# Design review: a nanobody against a PIN-domain protein

The target was a predicted nucleic acid-binding protein from Pseudomonadota containing a PIN domain, and the binder was a 118-residue nanobody.

Target sequence: MANKTGIDTNVLVRYLTQDDDVQAKIASNFLENLTLENQGFINNVVIVELIWVLSRHYQKPREYIAMILDEILCMPIFTFENKILLTEVLHIYKNSHADFSDILIRKINELNGCQQTVTFDKRAYKQAGMMALTSDFK

Starting design: EVQLVESGGGLVQAGGSLRLSCAASGSFSLLNNMRWYRQAPGKQRELVASINIVDSTKYVDSVKGRFTISRDNAENTLYLQMNSLKPEDTAVYYCWDKKLGLYNTKYWGQGTQVTVSS

Predicted structure:
Amino acid sequence: MANKTGIDTNVLVRYLTQDDDVQAKIASNFLENLTLENQGFINNVVIVELIWVLSRHYQKPREYIAMILDEILCMPIFTFENKILLTEVLHIYKNSHADFSDILIRKINELNGCQQTVTFDKRAYKQAGMMALTSDFK
Amino acid sequence: EVQLVESGGGLVQAGGSLRLSCAASGSFSLLNNMRWYRQAPGKQRELVASINIVDSTKYVDSVKGRFTISRDNAENTLYLQMNSLKPEDTAVYYCWDKKLGLYNTKYWGQGTQVTVSS
Repeated sequence: MANKTGIDTNVLVRYLTQDDDVQAKIASNFLENLTLENQGFINNVVIVELIWVLSRHYQKPREYIAMILDEILCMPIFTFENKILLTEVLHIYKNSHADFSDILIRKINELNGCQQTVTFDKRAYKQAGMMALTSDFK
Repeated sequence: EVQLVESGGGLVQAGGSLRLSCAASGSFSLLNNMRWYRQAPGKQRELVASINIVDSTKYVDSVKGRFTISRDNAENTLYLQMNSLKPEDTAVYYCWDKKLGLYNTKYWGQGTQVTVSS
């Protein structure tokens, strides 16, 4: 029976940036000891938070973030809430200007039977396939 | 399955410059830092510089201000720009990568000789 350990965003950030020597060494040791029998679990919240950190705090471009996500998704030592969903969302992200989180919200809602996702956010309804919420909505 | 190939070494007079390149036949890991090491005759191999996923860099004190590590992810290449070279920089320079995964494999290049004459 495989064990899973949930991974919080800051563990990934310390590993990737090495910005705290002590915590980065601890994170590196933890991640490097993951196996098929003892995998790291990364939920959707952590994925979204990691993207936010890389884009907002470290100002990394979309193409670079997409390459990082591709590598994370392909690692056999990681498991996810829904890898197929994340892979599809990443594909849409690469081929659009939409925010990753907006695409993910829409796709999760579709999987749960929602006919549409409403929003006030202009980028979300113009780029991510959501619908503008207006006073005319029925 | 990753091969690392360094180039750009050579003989240069003190005060000169060289730019080392390290090309990977597979892909560098984006999830680990990449490093340059060097080994002078009769000495142990030492870390020279590293660069992480967010382009944060670290250098050994003896090269700070003179060497610059960089990378080009599109070309899958790691660089070391070496300026104001000194005879004590004479060494074989190696690039290094590690793939995080089932085996955590470490990859070393064959090295490129840098010789700085006084």

All structures and binding effects here are a prediction model's presumably reasonable guesses, not measurements. Residues are numbered sequentially along each chain, without an antibody scheme.

In the starting design, CDR1 lay against the target's helices: binder S29 and the L30 backbone hydrogen-bonded to target E71, while binder L31 rested on target L16, E71, I72 and M75. CDR2 placed I53 against target L16 and I68, and its D55 and K58 formed salt bridges with target K60 and D21. In CDR3, L100 and L102 covered largely hydrophobic surface, while K98 and N104 engaged target E32.

## CDR1 and its neighboring loops

Candidate 1 carried S29N+L31A+N52K+K58I, and its predicted affinity trailed far behind that of the starting design. The original residues had tied CDR1 to target E71 and nearby hydrophobic side chains, and CDR2 to target T17, Q18 and D21. The mutant could not be placed reliably, and no single mutation can be blamed.

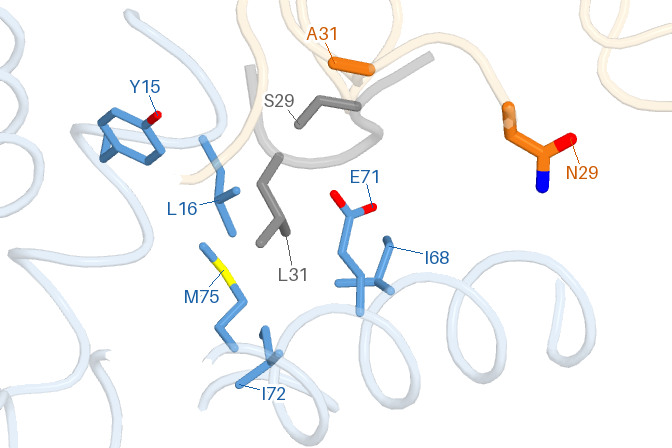
Binder L31A and S29N are laid onto the earlier pose near target Y15, L16, E71 and M75, with old side chains gray, new ones orange and target residues blue. In every panel, a dashed line is a polar contact in that particular model; the text follows the consensus of the predictions, so the two can differ.

As a result of S29V in candidate 2, much predicted affinity was lost. Serine had offered a hydroxyl to target E71, and with valine no dependable pose emerged. A purely hydrophobic side chain may sit poorly beside that carboxylate.

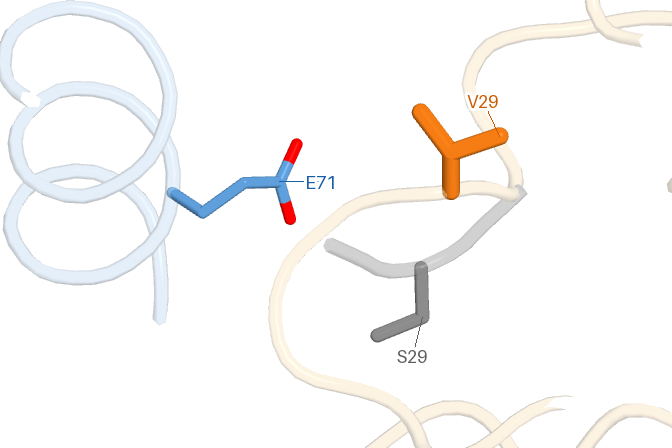
Binder S29V is shown with target E71.

Candidate 3, bearing N32S+N33Y+I53T+N104S, underperformed the running best in the prediction. Binder Y33 gained packing against target Y15, but the two serines gave up hydrogen bonds to target Y15 and E32. Binder T53 bonded to the target's L16 backbone while leaving I68, and framework R71 lost its bond to target Y64. Together, the losses presumably outweighed the gains.

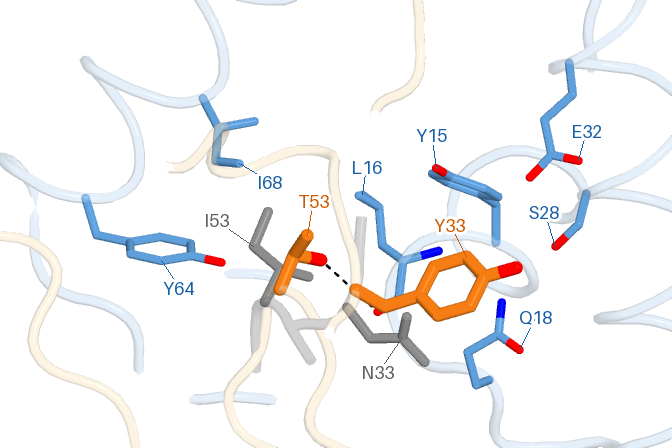
Binder I53T and N33Y are shown with target Y15, L16, Q18, Y64 and I68.

The modelled affinity conferred by L30W, candidate 4, trailed that of the running best. Leucine had lain against target M67, with its backbone bonded to E71. The new pose was uncertain, so crowding of this helix by the large indole is only a plausible explanation.

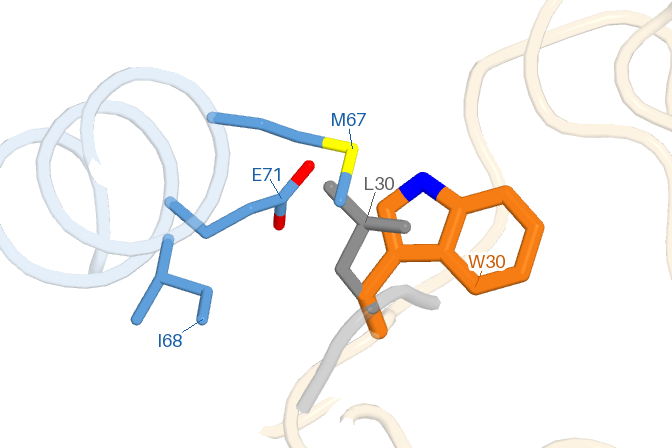
Binder L30W is shown with target M67, I68 and E71.

With N33S in candidate 5, predicted affinity was neither gained nor lost. The CDR1 asparagine had only grazed target Q18, and serine found no lasting partner, suggesting there was little to lose. Binder K58 also shed its bond to the target's Q18 backbone without evident cost. The mutation was not kept.

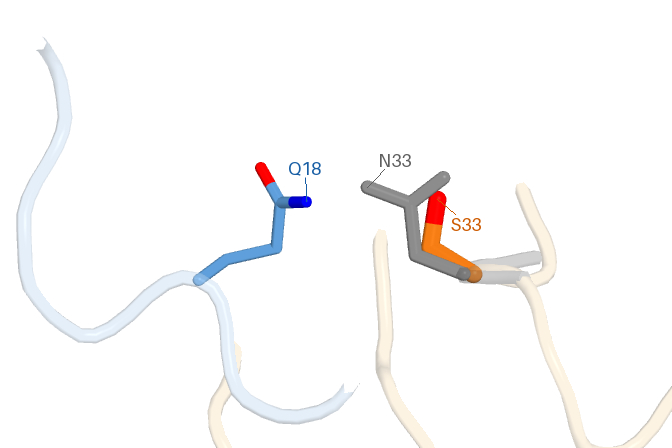
Binder N33S is shown with target Q18.

Candidate 6, bearing L30M+D55F, was predicted to underperform the running best by a wide margin. It replaced the leucine on target M67 and removed the CDR2 charge paired with target K60. Losing that salt bridge may have hurt, but the mutations were not separated and there was no trustworthy pose to inspect.

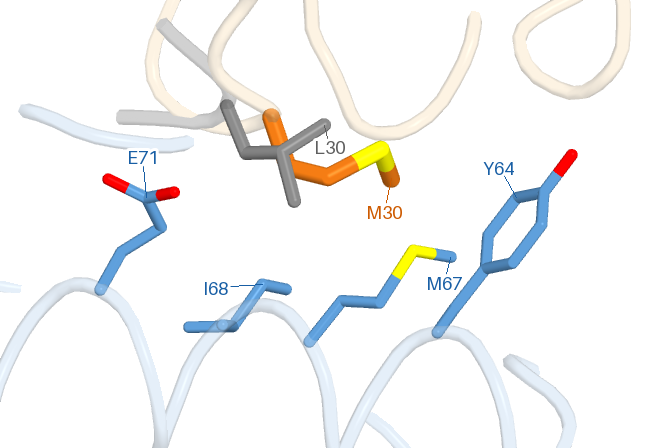
Binder L30M is shown with target Y64, M67, I68 and E71.

The computed affinity conferred by N32Y+G101S, candidate 7, fell below that of the running best. Binder N32 had hydrogen-bonded to target Y15, while G101 in CDR3 had skimmed target L34, M75 and I77. Both residues grew, but the mutant's placement was too uncertain to reveal a cause.

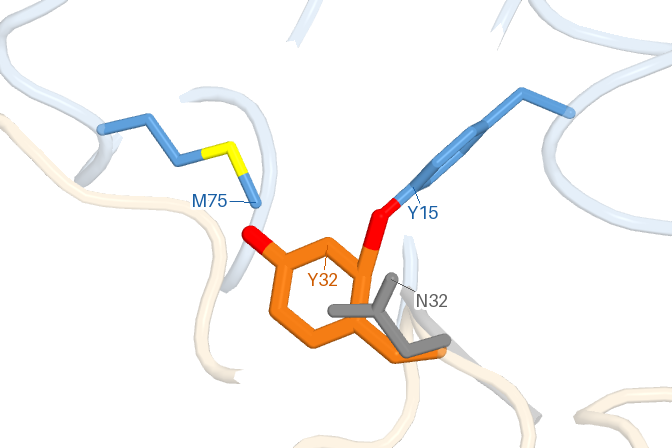
Binder N32Y is shown with target Y15 and M75.

## Around target Y15, Q18 and E32

As a result of N33L+N52S in candidate 8, predicted affinity was gained over the starting design. Binder L33 packed against target Y15 and Q18, where asparagine had hardly made contact. In CDR2, S52 kept the bond to the target's T17 backbone and added packing on Q18. Binder I53 and V54 both gained backbone-to-backbone bonds with target L16, although binder L31 lost its packing there. Leucine plausibly suited the aromatic surface while the smaller serine let CDR2 settle closer. Both mutations were carried forward.

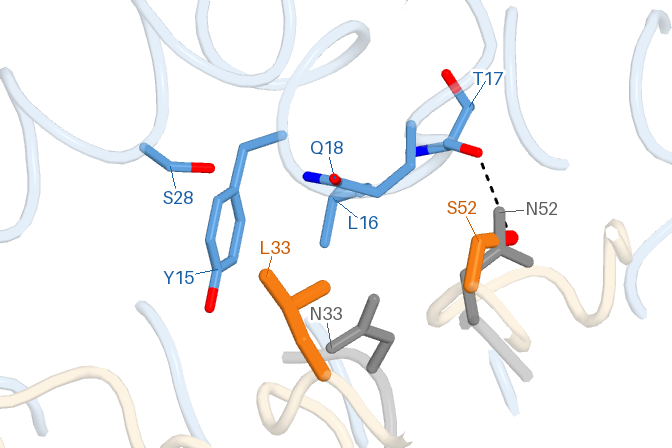
Binder N52S and N33L are shown with target Y15, L16, T17 and Q18.

Candidate 9, bearing L30V+N32S+K98N+N104S, outperformed that new running best in the model. Binder V30 packed against target Y64, M67, I68 and E71, whereas leucine had packed only on M67. Binder position 32 had no stable contact just before or after the change. Around target E32, binder N98 replaced a salt bridge with a hydrogen bond, S104 retained only packing, and K106 supplied a new salt bridge. Valine's broader fit may have helped, though it was never isolated. All four mutations were kept.

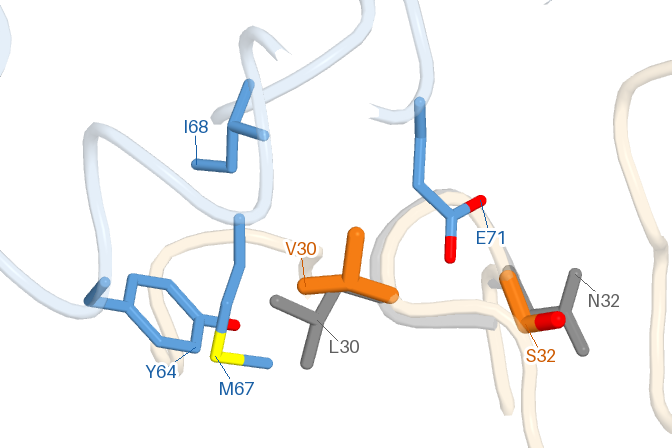
Binder L30V and N32S are shown with target Y64, M67, I68 and E71.

The predicted affinity conferred by R35G, candidate 10, trailed that of the running best. This CDR1 arginine had merely brushed target Q18. Glycine made no lasting contact, and binder V30 lost its backbone bond to target E71. These contacts explain little; glycine may have loosened the support for the loop.

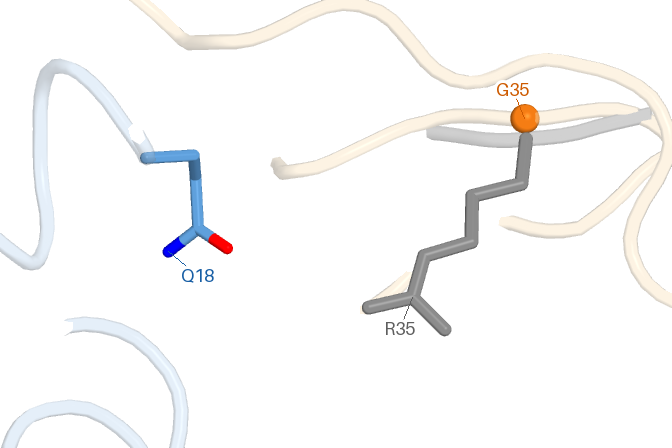
Binder R35G is shown with target Q18.

## Target L16 and the helix bearing I68 and E71

With S29M+G101Y in candidate 11, modelled affinity was lost. Methionine gave up serine's bond to target E71 without finding another partner, and the CDR3 tyrosine only grazed target M75. Binder V54 gained packing on target L16, while binder V30 lost its backbone bond. Neither larger side chain appeared to find a useful surface.

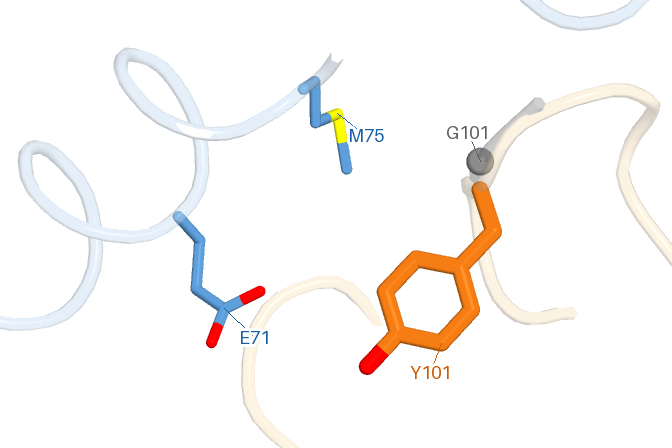
Binder G101Y is shown with target E71 and M75.

Candidate 12, bearing L31Y+I53V, greatly underperformed the running best in the prediction. Binder Y31 lay on target M67 and I68 instead of E71 and M75, and binder V30 lost its hold on target I68 and E71. Binder V53 kept its backbone bonds but also left target I68. The ring may have displaced its neighbors, though this pair alone could not establish that.

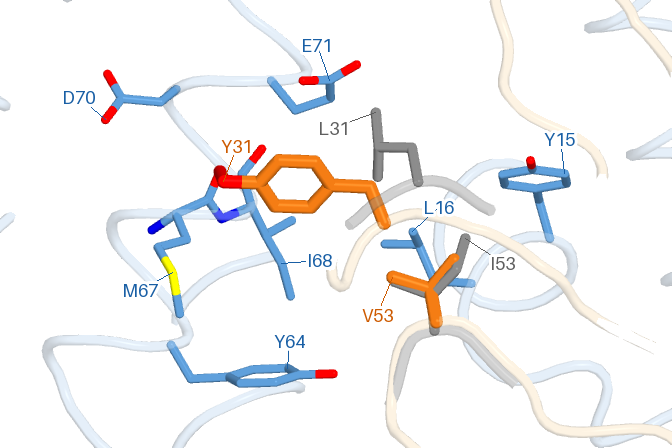
Binder I53V and L31Y are shown with target L16, M67, I68 and E71.

The expected affinity conferred by I53L+S104G, candidate 13, trailed far behind that of the running best. Binder L53 retained its backbone bonds and packing on target L16, but not the packing on Y15 and I68. Binder G104 lost touch with target E32, and binder V30 lost its backbone bond. Leucine's different branching, a more flexible CDR3, or both could account for the drop.

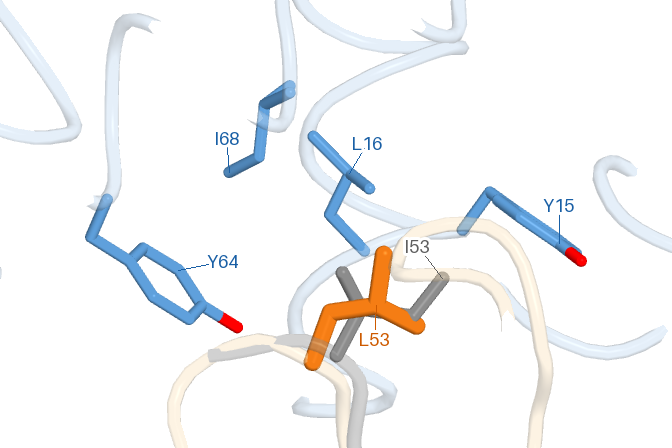
Binder I53L is shown with target Y15, L16, Y64 and I68.

As a result of S29T in candidate 14, predicted affinity was essentially unchanged, and serine stayed. Threonine packed against target E71 instead of hydrogen-bonding to it, and binder V30 also lost its bond there, so neither bond seemed indispensable. Similarly shaped valine had fared badly, albeit in the starting design, which suggests that polarity mattered here.

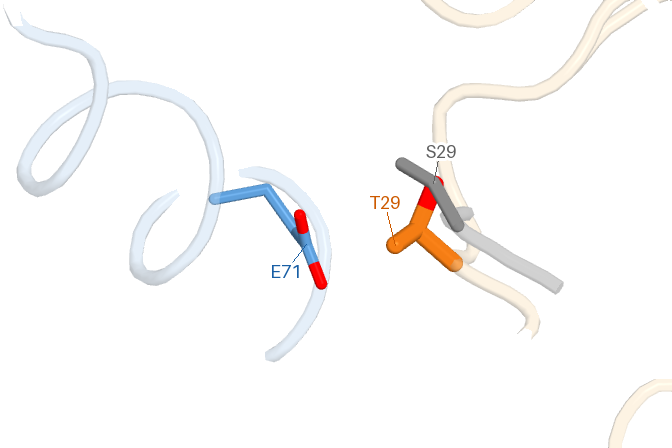
Binder S29T is shown with target E71.

Candidate 15, bearing I53V alone, was predicted to outperform the running best and was kept. Valine gave up packing on target Y15 but held L16 and I68, along with its backbone bonds. Binder L31 gained a backbone bond to target Y15, while binder L100 left target I77. The shorter side chain may have eased the fit around target Y15. This pointed to L31Y, alone or in combination, as the liability in candidate 12.

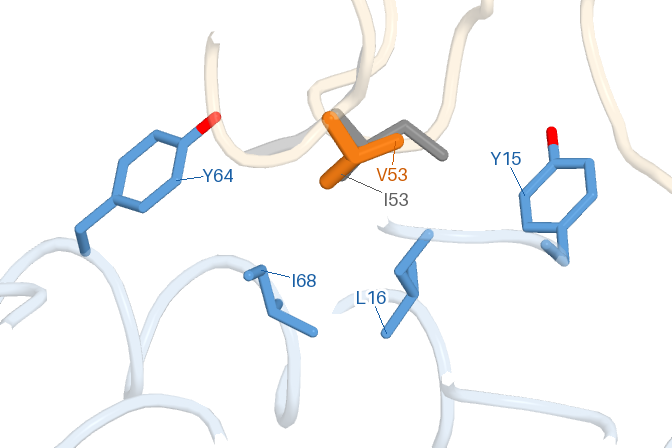
Binder I53V is shown with target Y15, L16, Y64 and I68.

## The interface as a whole

The overall best was candidate 15, carrying L30V+N32S+N33L+N52S+I53V+K98N+N104S. It was predicted to bind far better than the start, with a confidently modelled interface.

Final design: EVQLVESGGGLVQAGGSLRLSCAASGSFSVLSLMRWYRQAPGKQRELVASISVVDSTKYVDSVKGRFTISRDNAENTLYLQMNSLKPEDTAVYYCWDNKLGLYSTKYWGQGTQVTVSS

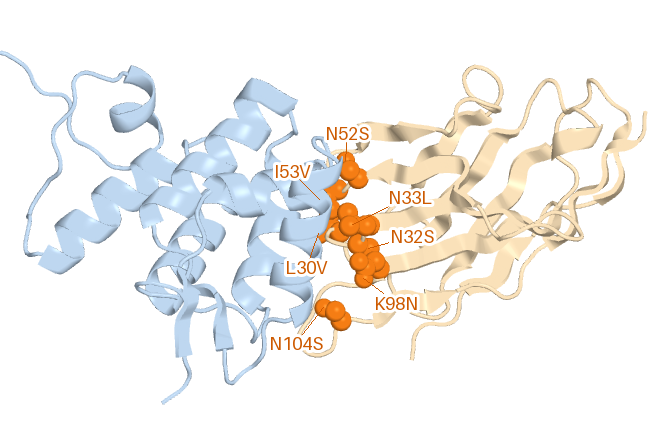
The final complex is shown with the target pale blue, the binder pale orange and side chains that differ from the start as orange spheres.

The predictions favored compact aliphatic side chains at the center: binder V30 and V53 around target I68, binder L31 on target M75, and binder L33 on target Y15. They also favored small hydroxyl-bearing residues, with serine or threonine at binder position 29 and serine at 52, where CDR2 bonded to the target's L16 and T17 backbone. Support for V30, L33 and S52 came only from combined mutations.

At the edges, the favored design kept binder D55 and K58 opposite target K60 and D21, and set binder N98, S104 and K106 around target E32. Binder V54, L100 and L102 supplied hydrophobic packing but were never varied.

In the binder, the predictions argued against valine at 29, tryptophan at 30, glycine at 35 and probably tyrosine at 31. Leucine at 53, glycine at 104, larger residues at 101 and removal of the CDR2 charges also deserve caution, although each fared poorly only alongside other mutations.